The target is large ribosomal subunit protein uL29 from Planctomycetia.

Target sequence: MKAAELREMSDEQLGLTLEDTCKILFRMRIQAQSEPSNAAAEMKRQRRLIARIKSVRREREIAAKAAAAS

Starting binder: SPARERRVRRAVKALGGALRTLQDIVENGIKSPAATKQFAREGIAAVRRLLRETGPDPRLERVLRKLEETLRSVQ

Computed backbone of the complex, before any changes:
């Protein structure tokens, strides 16, 4: 999912997407303990998506604070 | 024993990662407490199953305790 797509989401949609992404990553990590896994690249993609969502939320917090201060 | 040690190290790494993911779910105010409890129970079951296979291991027991603490913290 691209950053532009994330930036078009509402705060509610970002929260739901974050929850779904965390659920996916959790299940992958549980499965990885029982056998060698070729899912490492996919788990890395999930971690990167989580970080990107958090970054967009932080950008919005900064912008909201700046707007309130002016 | 060396193969078993490698198996335990891999499991501790994977389950530690799952624990951090679960804690992130709790910290970020994710709205499904029931799903969070289910995930914690899944992690607990996985560690207990592994302990039956490997025998006692302090690293796995530590992960188990933290998962149980996380489950108790979710209302």
């Amino acid at each position: 999912m691209k950053a532009a797509e994330l930036r078009e989401m509402s705060d509610e949609q970002l929260g739901l997407t974050l929850e779904d992404t965390c659920k996916i990553l959790f299940r992958m990590r549980i499965q990885a303990q029982s056998e060698p896994s070729n899912a490492a690249a996919e788990m890395k993609r999930q971690r990167r998506l989580i970080a990107r969502i958090k970054s967009v939320r932080r950008e919005r917090e900064i912008a909201a604070k700046a707007a309130a201060a002016s | 024993s060396p193969a078993r040690e490698r198996r335990v190290r891999r499991a501790v790494k994977a389950l530690g990662g799952a624990l951090r993911t679960l804690q992130d779910i709790v910290e970020n105010g994710i709205k499904s407490p029931a799903a969070t409890k289910q995930f914690a129970r899944e992690g607990i079951a996985a560690v207990r199953r592994l302990l039956r296979e490997t025998g006692p291991d302090p690293r796995l027991e530590r992960v188990l305790r933290k998962l149980e603490e996380t489950l108790r913290s979710v209302q």

All structures and binding effects described here come from computation, and none has been measured in a lab.

The first step is L22E. Binder L22, in helix 1, rests against target F26. The variant is a poorer predicted binder, so the start remains the working design. It cannot be placed on the target reliably, but a charged carboxylate is probably a bad substitute for leucine beside an aromatic ring.

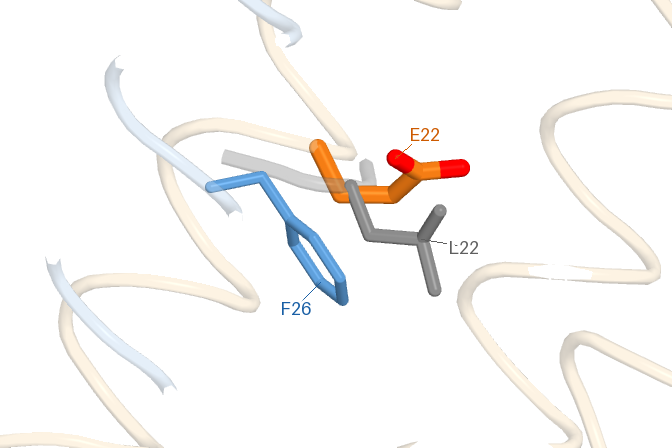
L22E beside target F26, overlaid on the earlier design's pose, with the old side chain gray, the new one orange and target residues blue. In every panel, a dashed line is a polar contact in that particular model; only those that persist from model to model count as bonds in the text.

Step 2 is L15M+R49L. Binder L15 in helix 1 touches target Q33, while R49 in helix 2 has no consistent partner on the target. This pair makes a much poorer predicted binder and is dropped. With no trustworthy model of the complex, neither replacement can be singled out.

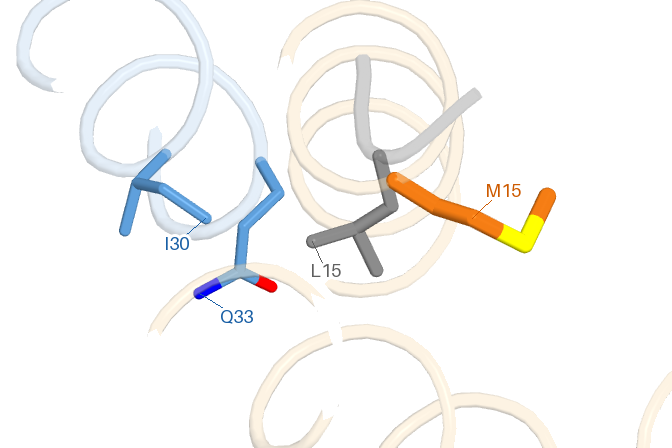
L15M with target I30 and Q33, overlaid on the earlier design's pose.

Step 3, G17A, adds a methyl group where helix 1 only grazes target R29. Predicted binding is essentially unchanged, and glycine stays. The alanine does lean on R29, and binder R20 no longer sits close to that like charge, but these apparent gains bring no clear benefit.

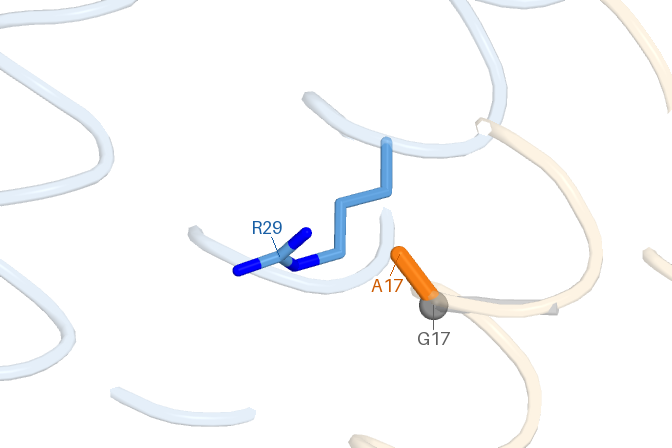
G17A next to target R29.

Step 4 is L50V, at a helix 2 position that just brushes target Q33. The result is a better predicted binder, which becomes the working design. Valine makes equally little contact, but binder R10 gains a hydrogen bond to the Q33 backbone. The effect may be indirect, with the smaller side chain letting the helices settle differently.

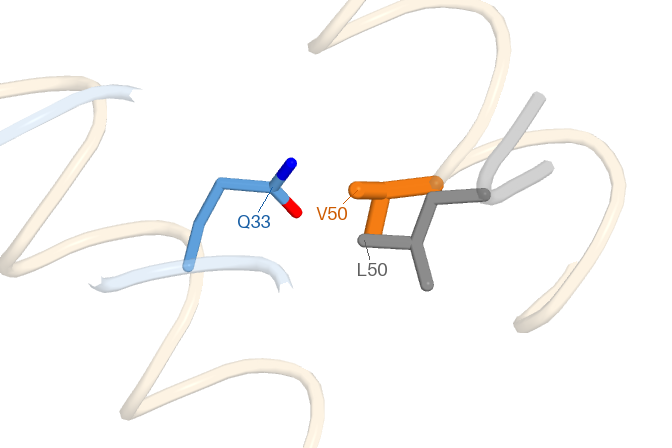
L50V near target Q33.

Step 5 combines S32N+F39L. In the binder's loop, S32 has a backbone hydrogen bond to target E19, and in helix 2, F39 lies against target K23, F26 and R27. This is a much better predicted binder, and both replacements are carried forward. The new residues keep those same contacts, while binder L15 and A46 now reach target I30. A less bulky residue at 39 may let the hydrophobic surfaces close up, although the two changes are not tested separately.

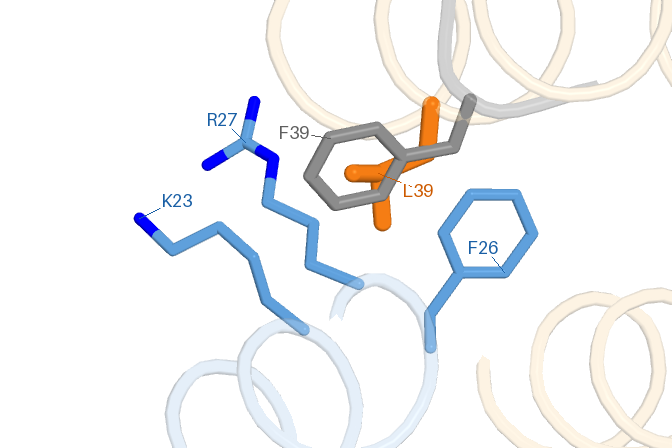
F39L among target K23, F26 and R27.

Step 6, L39Y, replaces the leucine that now touches target K23, F26 and R27. The variant comes out a poorer predicted binder, so leucine stays. Tyrosine keeps these neighbors and even adds a hydrogen bond to R27. The likely lesson is that an aromatic ring fits less well here, and an extra polar bond does not compensate.

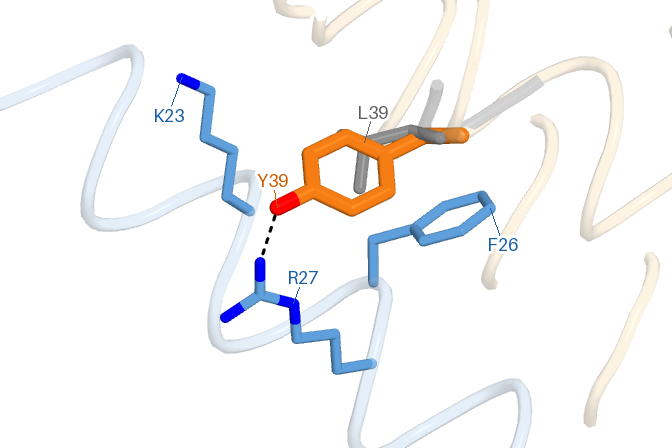
L39Y with target K23, F26 and R27.

Step 7 is T36R, in helix 2, where threonine makes glancing contact with target E19. It gives a much poorer predicted binder and is discarded. Arginine could in principle pair with the glutamate, but finds no stable target contact. Nearby packing shifts: binder T21, I25 and N28 lose target C22, E19 and L18 respectively, while binder N28 and I30 gain other contacts. The long side chain may be disturbing how the loop end sits.

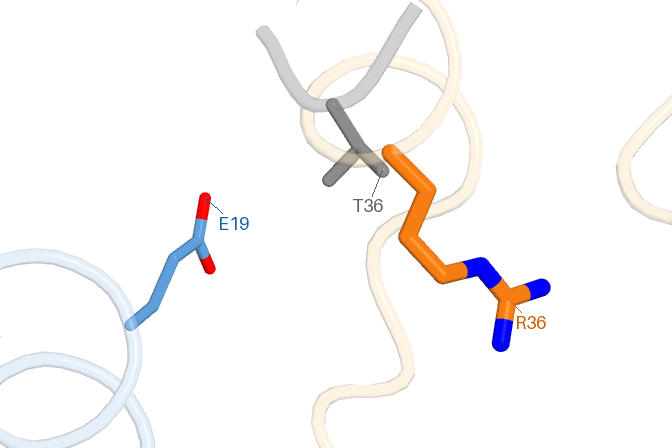
T36R near target E19.

Step 8 is K31A. This loop lysine lies along target G15, L16 and E19, with a backbone hydrogen bond to E19. Alanine makes a better predicted binder and joins the working design. It keeps only the packing against E19, and binder T21 and I25 also give up contacts, but binder I30 now settles against target L18, E19 and C22. Trimming the lysine plausibly lets the neighboring isoleucine seat more comfortably.

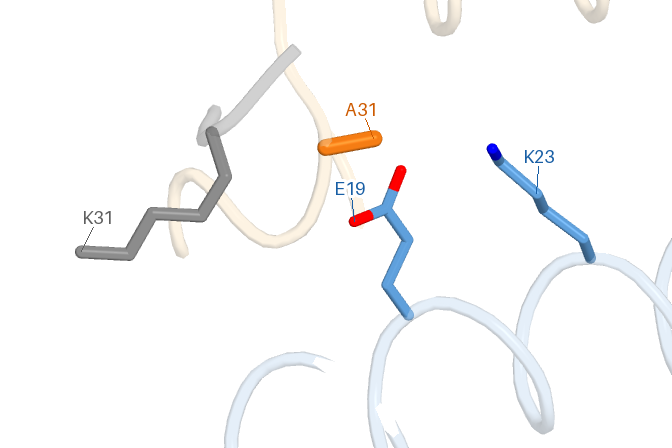
K31A with target E19 and K23, the old binder superimposed on the new pose.

Step 9, A14L+L15F, enlarges adjacent helix 1 residues. A14 touches target A32 and Q33, and L15 touches target I30 and Q33. The outcome is a poorer predicted binder, and neither is kept. Both new side chains retain their partners, but binder R7 loses a hydrogen bond to Q33 and binder A18 leaves target I30. Extra bulk at either position may prop the helix away.

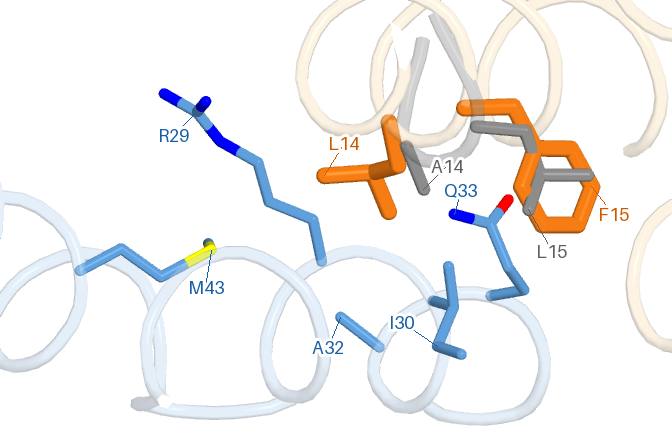
A14L+L15F facing target R29, I30, A32, Q33 and M43.

Step 10 is A35D, where helix 2 lightly touches target E19 and K23. The variant is a comparable predicted binder, so alanine remains. Aspartate forms a salt bridge with K23 but also sits near the negative E19, and binder L39 loses contact with K23. These effects probably cancel.

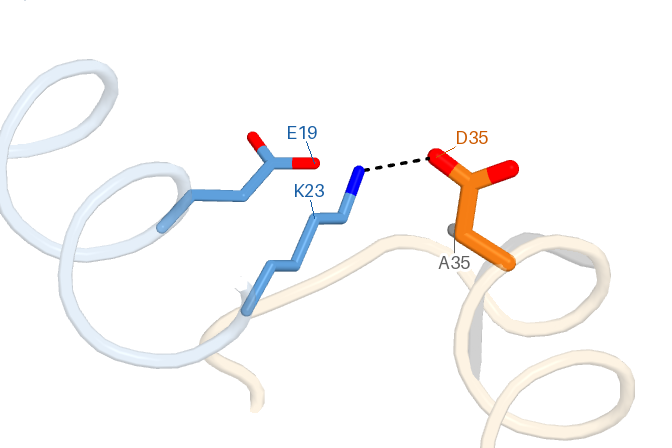
A35D with target E19 and K23.

Step 11, N32Q, lengthens a loop residue that has no persistent target contact in the working design. Predicted binding holds level, and asparagine stays. Glutamine only skims target E19, which suggests that this conservative change has little to act on.

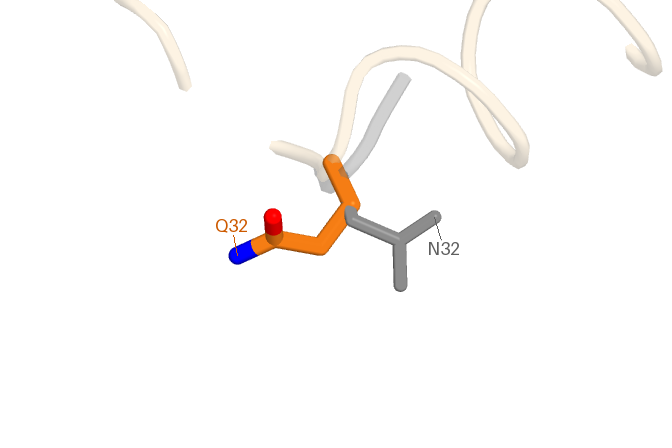
N32Q, with no target residue near enough to draw.

Step 12 is R10H+I30W. Binder R10 hydrogen bonds to the backbone of target Q33 and rests on P36, while binder I30 touches target L18, E19 and C22. Together the replacements yield a poorer predicted binder and are set aside. Histidine bonds to the target A32 backbone and touches Q33, leaving P36. Tryptophan gives up E19 and reaches target I50 and K54, and the salt bridge from binder D24 to K54 disappears. Crowding of that lysine or loss of the arginine's reach could be responsible.

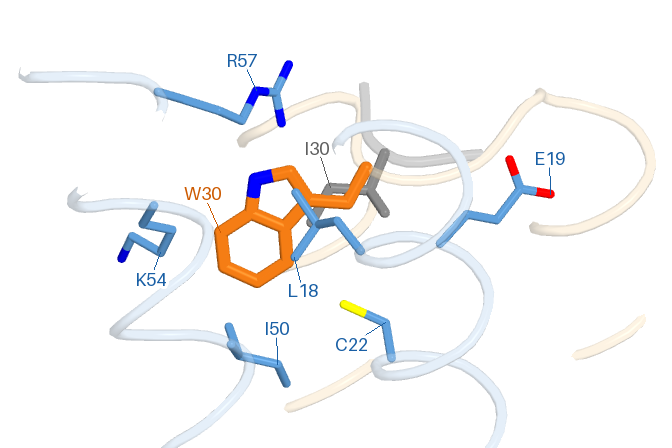
Binder I30W with target L18, E19, C22, I50, K54 and R57.

Step 13 pairs A14L+L39W. Binder A14 sits against target A32 and Q33, and L39 against target K23 and F26. The variant is a poorer predicted binder, leaving the working design unchanged. Both positions keep their partners and L14 also reaches target M43, yet binder A18 and A46 lose target I30, and binder L22 loses F26. The larger residues seem to act as spacers that open the hydrophobic center, though their separate shares are unknown.

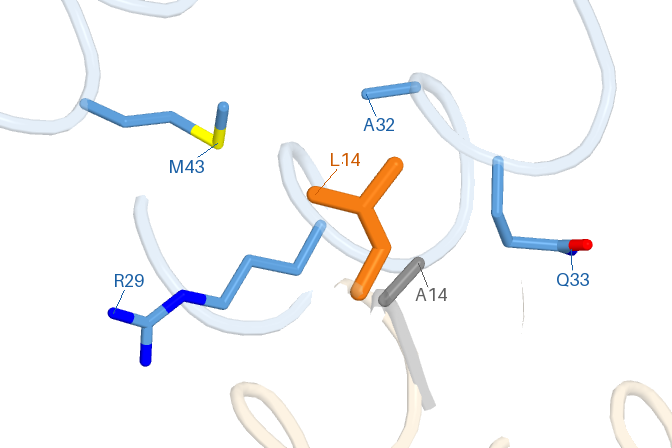
A14L with target R29, A32, Q33 and M43.

Step 14 is Q38M+L39P, both in helix 2. Q38 hardly meets target R27, whereas L39 lies against target K23 and F26. This produces a much poorer predicted binder and is not retained. Methionine has no lasting target contact, proline touches only F26, and binder A46 loses target I30. Proline is the natural suspect because it lacks the backbone NH needed for helical hydrogen bonding, but Q38M may contribute.

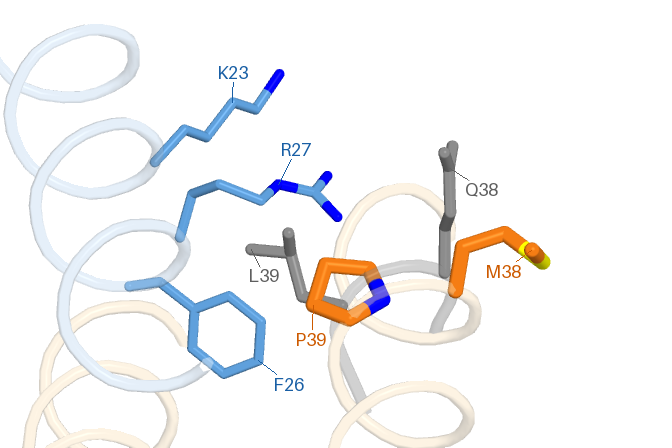
Q38M+L39P beside target K23, F26 and R27.

Step 15 is L15E+A31H. Binder L15 touches target I30 and Q33, and A31 touches target E19. A much poorer predicted binder results, so both are dropped. Glutamate keeps Q33 but loses target I30, an unsuitable neighbor for a charge. Histidine hydrogen bonds to E19 and lies along target G15 and L16, much as lysine did, while binder I30 comes off L18 and E19. Either loss of packing could matter.

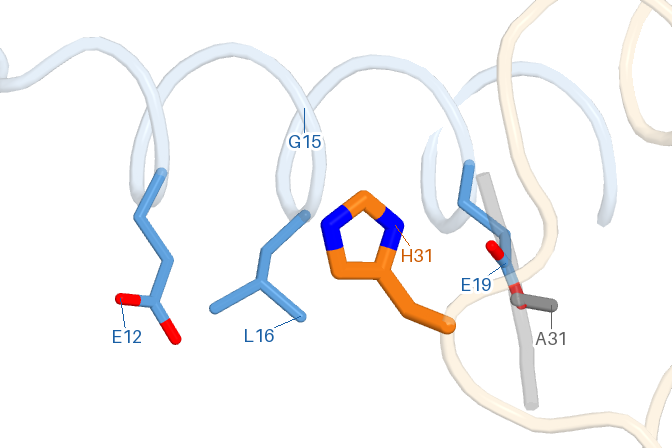
A31H with target E12, G15, L16 and E19, the old binder superimposed on the new pose.

Step 16, A14S, adds a hydroxyl to the alanine facing target A32 and Q33. It is about as good a predicted binder, and alanine is retained. Serine keeps both contacts and hydrogen bonds to the Q33 backbone. It appears small enough to fit, with the new bond perhaps only repaying the cost of taking its hydroxyl out of water.

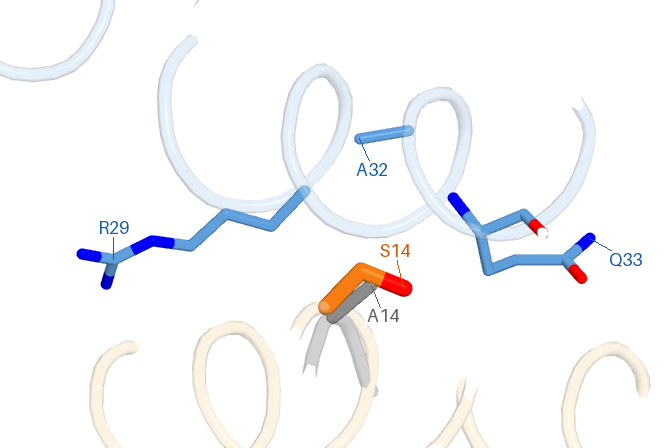
A14S with target R29, A32 and Q33.

Step 17 is R10L+A31Y. Binder R10 engages the target's Q33 backbone and P36, while A31 rests on target E19. The pair is a poorer predicted binder and is left out. Leucine touches Q33 but loses the hydrogen bond and P36. Tyrosine extends over target E12, G15 and L16, with a backbone hydrogen bond to E19, and binder I30 loses target L18, E19 and C22. This fits the idea that a large residue at 31 unseats its neighbor, although R10L could also account for the decline.

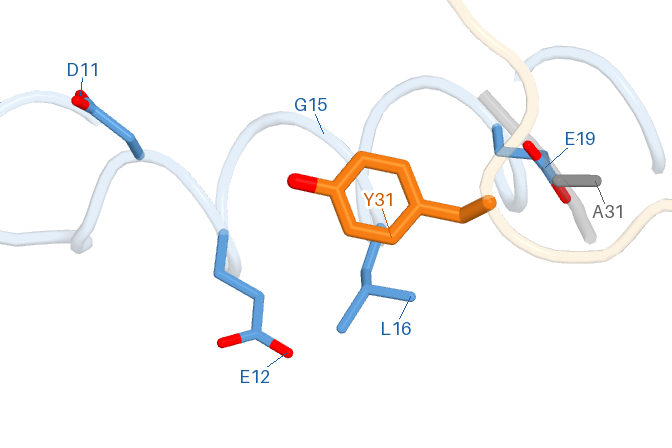
A31Y with target D11, E12, G15, L16 and E19, the old binder superimposed on the new pose.

The best design overall carries K31A+S32N+F39L+L50V. It is a much better predicted binder than the start, and its interface is modelled with confidence.

Final binder: SPARERRVRRAVKALGGALRTLQDIVENGIANPAATKQLAREGIAAVRRVLRETGPDPRLERVLRKLEETLRSVQ

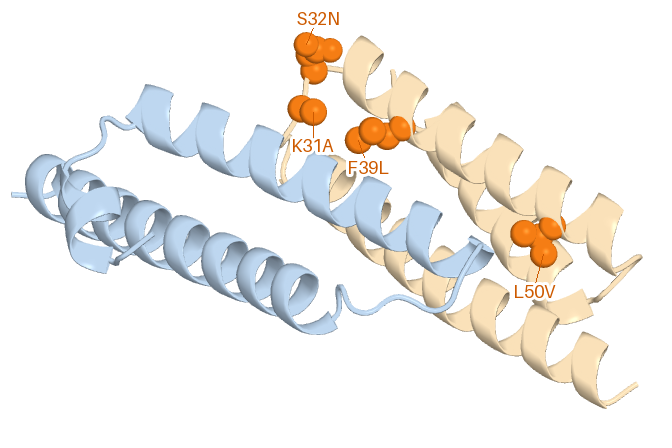
The whole final complex, with the target pale blue, the binder pale orange and side chains that differ from the start as orange spheres.

Against this target, the predictions favor a closely fitting hydrophobic face over target F26 and I30, supplied by binder L15, A18, T21, L22, L39 and A46. Leucine does best among the residues tried at 39, and valine is preferred to leucine at 50. Binder position 14 suits a small side chain, alanine or serine. At the loop end, binder I25 and I30 cover the patch around target C22, and alanine is the favored residue at 31.

Polar contacts border this center in the model. Binder R7 and R10 hydrogen bond to target Q33, binder T21 and the G17 backbone bond to target R29, and binder D24 and E42 form salt bridges with target K54 and R27 respectively. Most of these are not tested individually.

The predictions disfavor glutamate at binder position 22, arginine at 36 and tyrosine at 39. Paired replacements also argue, less directly, against extra bulk at 14, 30 or 31, replacing R10 or L15, and tryptophan or proline at 39. Overall they favor compact side chains that preserve the central packing, and an added hydrogen bond or salt bridge is no guarantee of better predicted binding.